# A minibinder against a Caulobacter adhesin E-like domain

The surface this binder covers is a patch of hydrophobic side chains, drawn from loops, strands and a short helical stretch, with charged residues around its rim. It belongs to a surface-adhesin protein E-like domain-containing protein from an unclassified Caulobacter.

Target sequence: MLALILMLQTAPIQDAPSPVDPVTVSPEKPATKPMPLWAEKVQPRDWPFIGGVEDRSILVFAKTAATPAGSPYQQVWIRHEYKAVQTDAADGVALAPYRSEKLVEEVDCARQLFRRLKAYRHSDNNLEGQAQALGFTEAAWTAPEPDTFDATIVRDACL

Starting minibinder, 65 residues: MKKKEEARRAFGKFLKNMLKKHGKVDEASQKFFAEFYLMDEKDEKLKKELRKLAEEIYKEYLKKQ

The binder lays its second helix across the patch, placing F32, E35, F36 and M39 around the target's F49. At the rim, binder K21 forms a salt bridge with target E40, and binder D40 forms another with target R56.

Nothing here is measured in the lab: the structures and the effects of the swaps are all computed. Every swap is in the binder, and each variant is built on and compared with the parent, the best design so far.

## Helix 2 and the surface around target F49

The predicted effect of F to L at position 32 with E to R at position 35, judged against the parent, is a large reduction in binding. In the parent, F32 nestles among target M35, P44, F49, L59 and F61, while E35 rests on F49. The variant has no reliable placement on the target, so there are no new contacts to read. Leucine may underfill the ring's space, but either swap could be responsible.

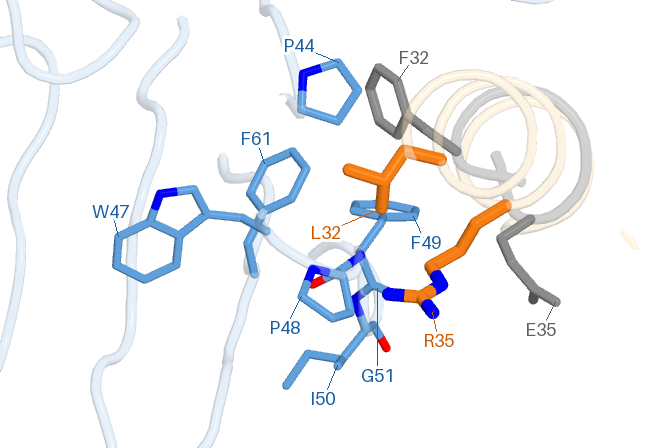
F to L at 32 and E to R at 35, laid onto the parent's pose, with old side chains gray, new ones orange, and target residues including P44, F49 and F61 blue. Throughout, dashed lines are the polar contacts of just the one model drawn; a bond that most other predictions lack is treated as absent in the text.

Computationally, the binder carrying S to P at position 29 and F to I at position 32 binds far less favorably than the parent. S29 only grazes target P44, so there is little contact to lose there, but proline can distort a helix, and isoleucine lacks the flat face of F32. Either might explain why the variant finds no convincing pose.

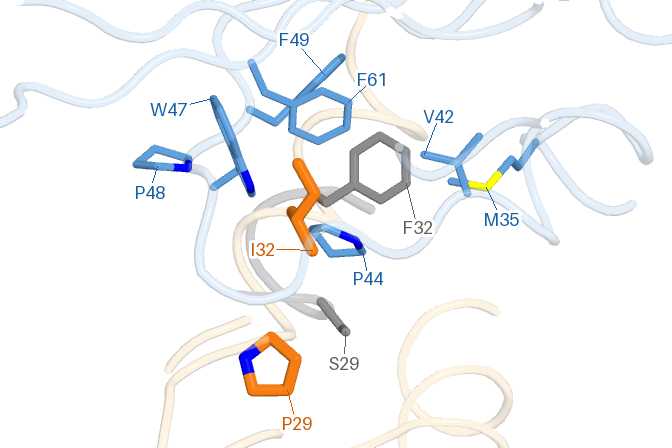
S to P at 29 and F to I at 32, laid onto the parent's pose near target M35, P44, F49 and F61.

Let's talk about E to I at position 35 on its own. It is predicted to hurt binding badly. The glutamate lies against target F49, and with isoleucine the docking becomes uncertain. A hydrophobic residue might seem a good partner for that ring, so the contact alone doesn't explain the loss.

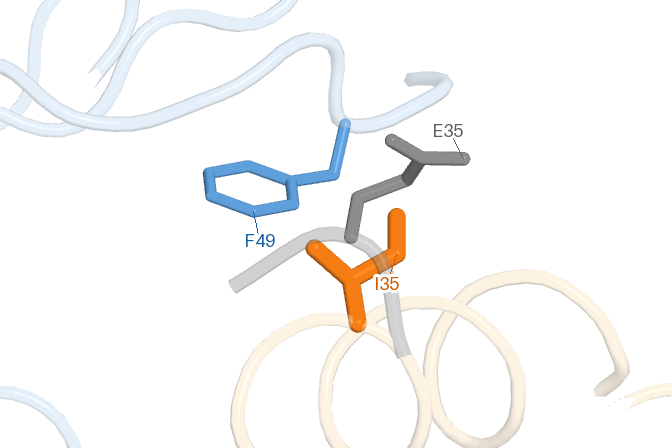
E to I at 35, beside target F49.

Here's the takeaway for F to A at position 32 with F to W at position 36: predicted binding deteriorates sharply. The parent's F36 touches target M35, P36, F49, R56 and L59, sharing several partners with F32. No dependable complex emerges, so a bigger ring at 36 apparently cannot make up for removing its neighbor.

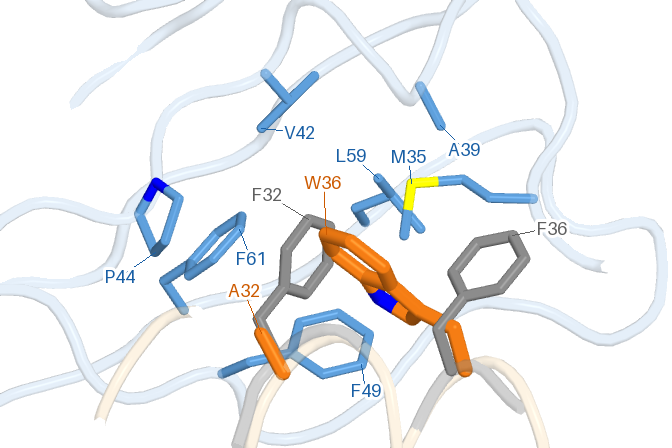
F to A at 32 and F to W at 36, overlaid on the parent's pose with target M35, F49, L59 and F61.

When F to W at position 32 is modeled, the complex is strongly destabilized. The phenylalanine's packing gives way to no well-defined arrangement, and this time only one swap is involved. Tryptophan is also aromatic and hydrophobic, which suggests that the site selects for size and shape.

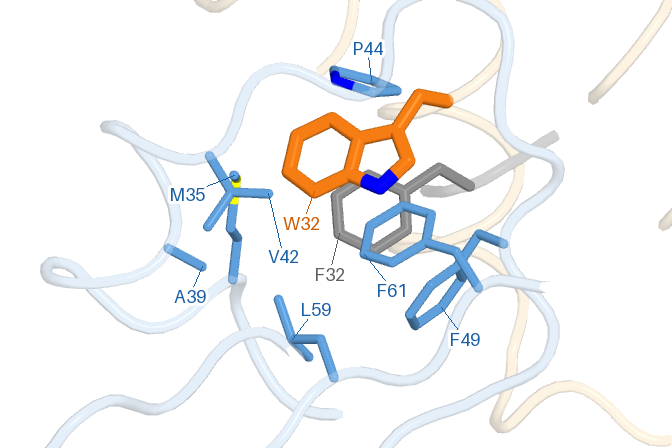
F to W at 32, among target M35, P44, F49, L59 and F61.

## The periphery of the contact face

The effect of A to V at position 10 with Q to F at position 30 is a reduction in predicted binding. Neither A10, in helix 1, nor Q30, in helix 2, holds a steady contact with the target, yet the variant cannot be placed with confidence. The contacts offer no explanation.

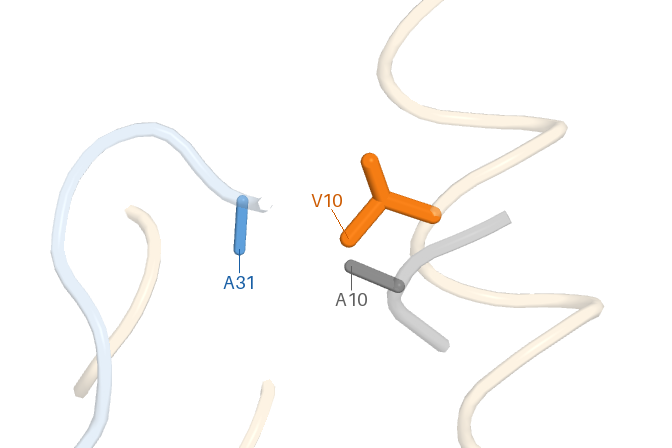
A to V at 10, with target A31.

Computationally, the binder carrying M to I at position 39 compares unfavorably with the parent. M39 lies over target F49, G52 and R56, while the isoleucine variant has no settled pose. Glycine leaves a strand's surface flat, and a long, flexible methionine probably covers it better than a shorter, branched side chain.

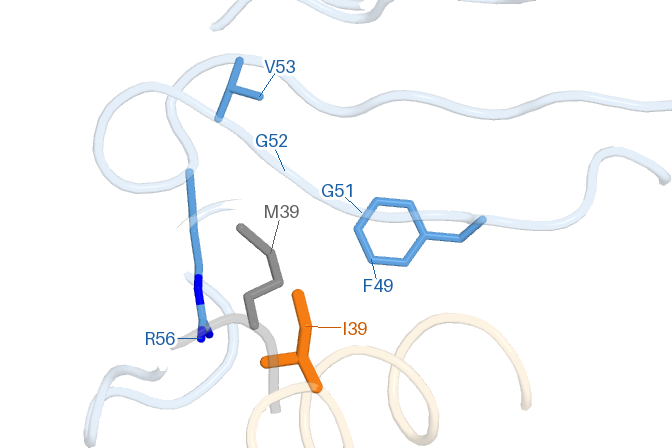
M to I at 39, near target F49, G51, G52 and R56.

## Along helix 2, from target P44 to R56

Now consider S to D at position 29 with F to L at position 32. The pair is expected to hurt binding severely. Neither the light touch of S29 on target P44 nor the packing of F32 has a trustworthy counterpart in the variant. Leucine at 32 has now fared poorly with two different partners, which casts suspicion on it without isolating it.

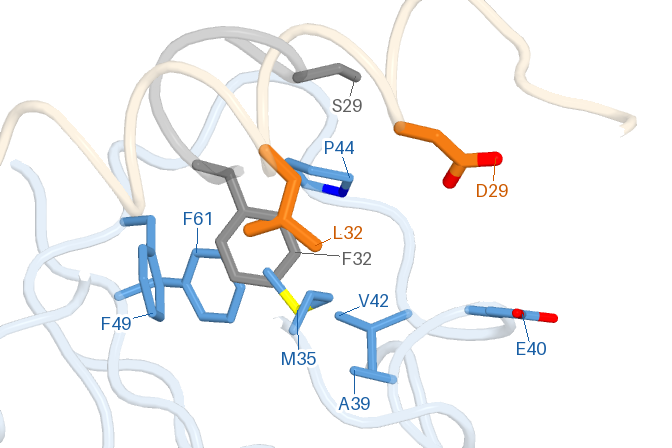
S to D at 29 and F to L at 32, with target M35, P44, F49 and F61.

The takeaway for F to L at position 33 with F to S at position 36 is that modeled binding deteriorates greatly. F33 just brushes target M35, whereas F36 is well packed against it and its neighbors. Trading that ring for a small polar serine seems the likelier cause, though the variant's pose is too uncertain to say.

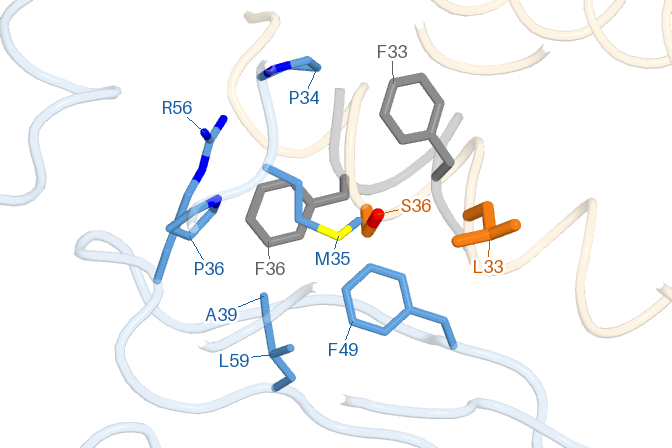
F to L at 33 and F to S at 36, laid onto the parent's pose by target M35, P36, R56 and L59.

When F to I at position 36 and Y to R at position 37 are modeled together, the complex is heavily destabilized. Y37 has no lasting target contact, and no clear binding mode survives the swaps. Isoleucine may fail to span target M35, P36 and R56 as the ring does, or the arginine may disturb the binder itself.

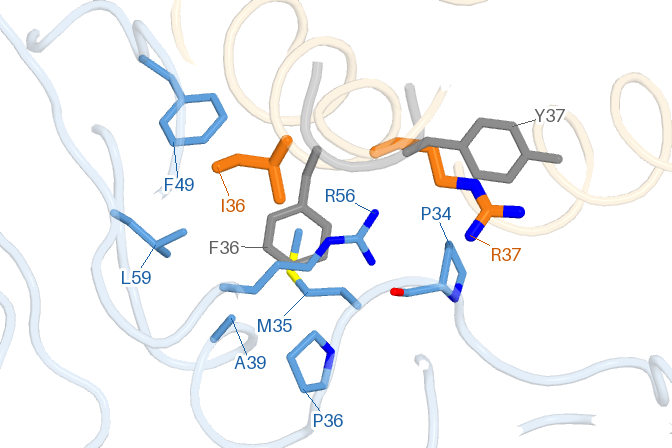
F to I at 36 and Y to R at 37, overlaid on the parent's pose with target M35, P36, R56 and L59.

Judged against the parent, the computed effect of A to P at position 28 with D to S at position 40 is weaker binding. A28 only skims target P44 and R45, but D40 pairs with target R56, and a neutral serine cannot keep that salt bridge. This is a plausible cost, though with the docking unresolved the proline may share the blame.

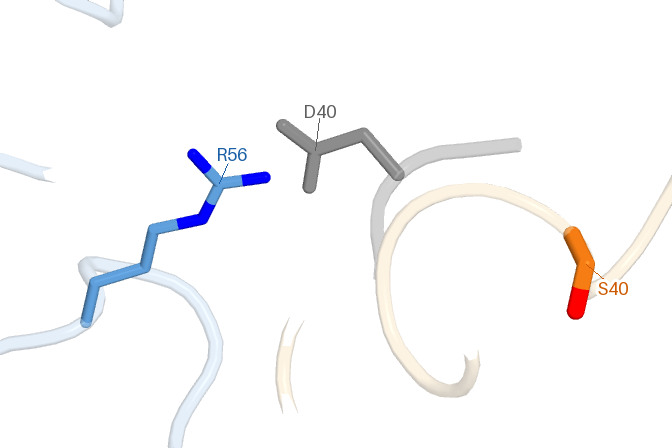
D to S at 40, laid onto the parent's pose beside target R56.

In the calculation, the binder carrying F to N at position 32 and M to N at position 39 binds much less favorably than the parent. Both original side chains press on target F49, and the variant has no definite seat. Small polar amides are probably poor replacements on so greasy a surface.

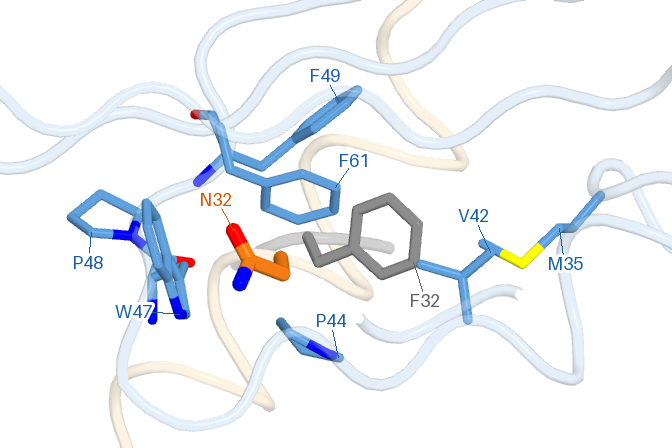
F to N at 32, laid onto the parent's pose among target M35, P44, F49 and F61.

Take F to Y at position 32 with F to D at position 36. Together they are predicted to hurt binding greatly. Both parent rings contact target M35, F49 and L59, and the variant yields no credible pose. Burying a carboxylate there is likely to be costly, and the added hydroxyl at 32 cannot be judged separately.

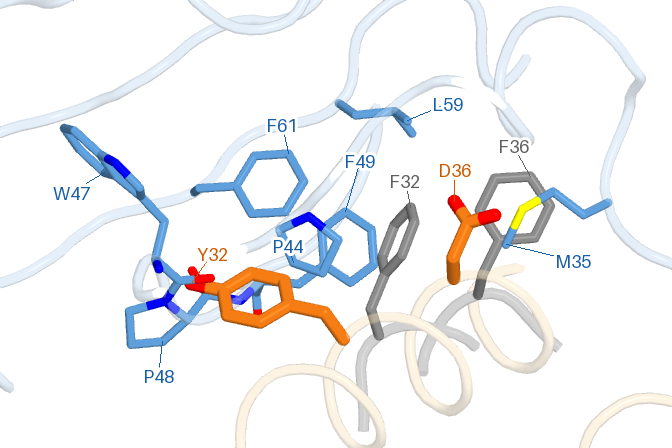
F to Y at 32 and F to D at 36, overlaid on the parent's pose with target M35, F49, L59 and F61.

Here's the takeaway for D to N at position 26 with S to L at position 29: predicted binding improves greatly. Where serine only grazes target P44, leucine packs against it, a natural match for proline's nonpolar ring. Position 26, in a loop, has no steady contact before or after. The binder also shifts, bringing F14 onto target M35 and M18 onto target E40, so helix 1 takes a larger part. The contacts point to the leucine, but the swaps are not tested apart. Both carry forward in the new parent.

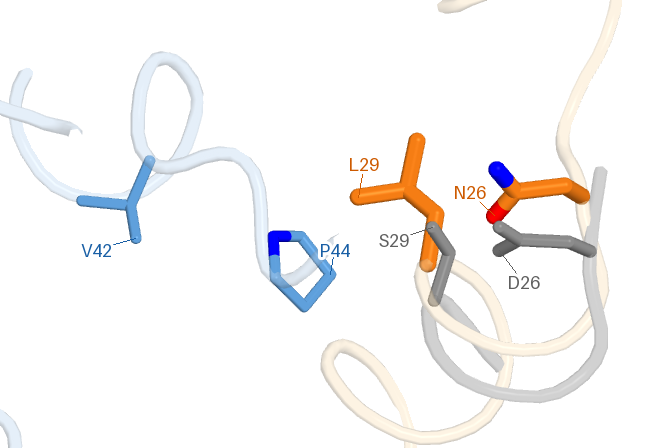
D to N at 26 and S to L at 29, near target V42 and P44.

## The rings beside target M35

When F to Y at position 36 is modeled, the complex is stabilized. In the shifted parent, F36 contacts target M35, P36, A39, R56 and L59. Tyrosine keeps them all and adds a hydrogen bond to R56 that involves the backbone, while elsewhere binder H22 gains one to target E40. Unlike the earlier replacements at 36, which all came with a second swap, tyrosine closely preserves the ring's shape, and that probably lets it fit beside the polar rim. This variant becomes the parent.

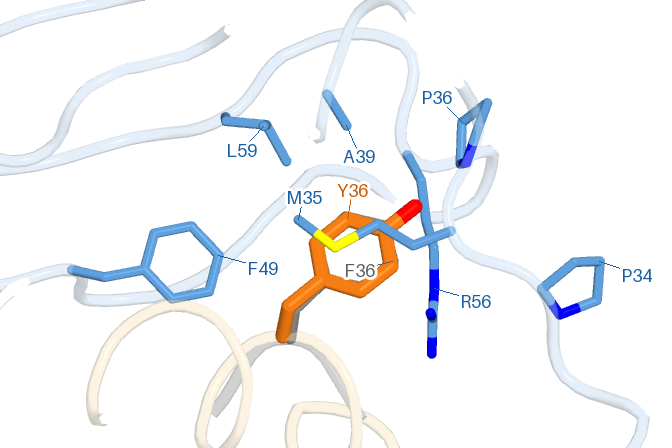
F to Y at 36, among target M35, P36, A39, R56 and L59.

The predicted effect of F to S at position 32, against this parent, is a large reduction in binding. F32 now touches target V42 as well as M35, P44, F49, L59 and F61, and with serine the binder has no reliable position. Even the broader interface seems to depend on filling this site, so the parent keeps its phenylalanine.

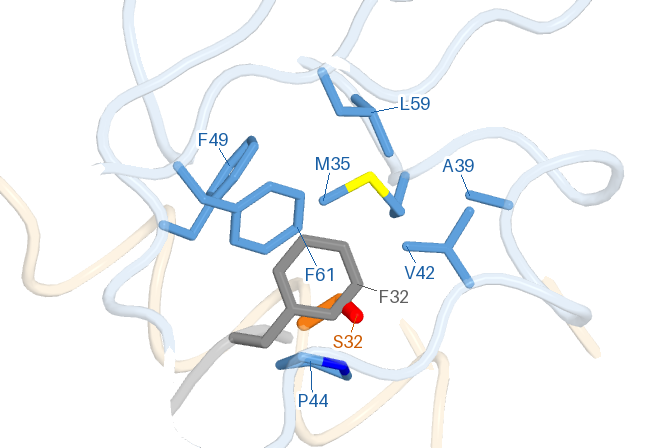
F to S at 32, among target M35, V42, P44, F49, L59 and F61.

## The target loop from P44 to P48

Computationally, the binder carrying K to E at position 13 and A to Y at position 28 binds more favorably than the parent. Alanine scarcely reaches target P44 and R45, whereas tyrosine lies along R45, D46, W47 and P48. Binder N26 also picks up a hydrogen bond to the backbone of target R45. Position 13 makes no steady contact in either form, so the broad ring covering the loop is the likelier source of the gain, although an effect of the charge reversal cannot be excluded. Both swaps are kept.

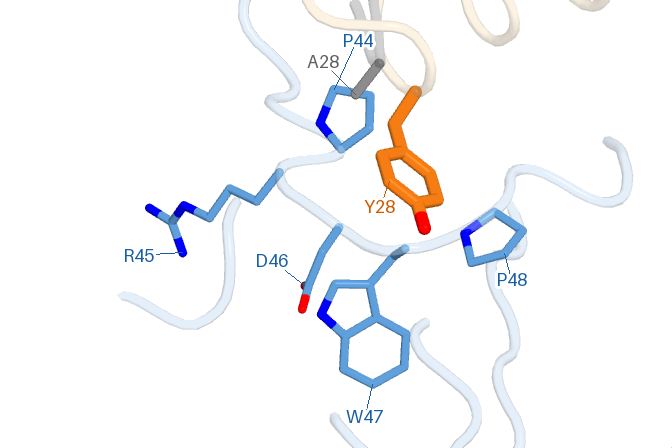
A to Y at 28, alongside target P44, R45, D46, W47 and P48.

## The interface as a whole

That variant is the best design overall, and is predicted to bind far better than the start. It carries K to E at position 13, D to N at 26, A to Y at 28, S to L at 29 and F to Y at 36.

Final sequence: MKKKEEARRAFGEFLKNMLKKHGKVNEYLQKFFAEYYLMDEKDEKLKKELRKLAEEIYKEYLKKQ

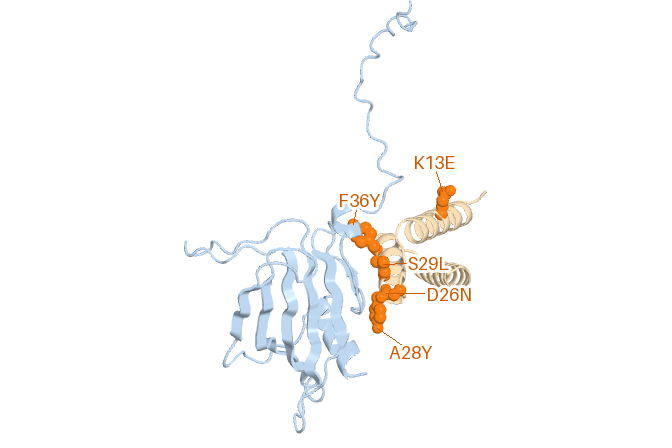
The whole final complex, with the target pale blue, the binder pale orange, and side chains that differ from the start as orange spheres.

The predictions favor a helix that sets phenylalanine at position 32 into the hydrophobic site formed by target M35, V42, P44, F49, L59 and F61. Every variant that replaces it fares far worse, including those with tryptophan or serine alone. At 36 they favor tyrosine, which combines ring packing with a hydrogen bond to target R56. Glutamate at 35 and methionine at 39, both against target F49, are each preferred to isoleucine, and the aspartate at 40 that pairs with target R56 looks worth keeping.

Around that center, the favored designs cover more of the target's P44 to P48 loop, with an aromatic side chain at 28, an aliphatic one at 29 and a hydrogen-bonding residue at 26. Binder F14 and F33 add packing on target M35, while M18, K21 and H22 surround target E40 with packing, a salt bridge and a hydrogen bond.

The predictions argue against resizing the ring at 32 and, less certainly because those swaps come in pairs, against small or charged residues at 36 and prolines early in helix 2. What they favor is preserving the central packing and building outward where small side chains only just reach the target.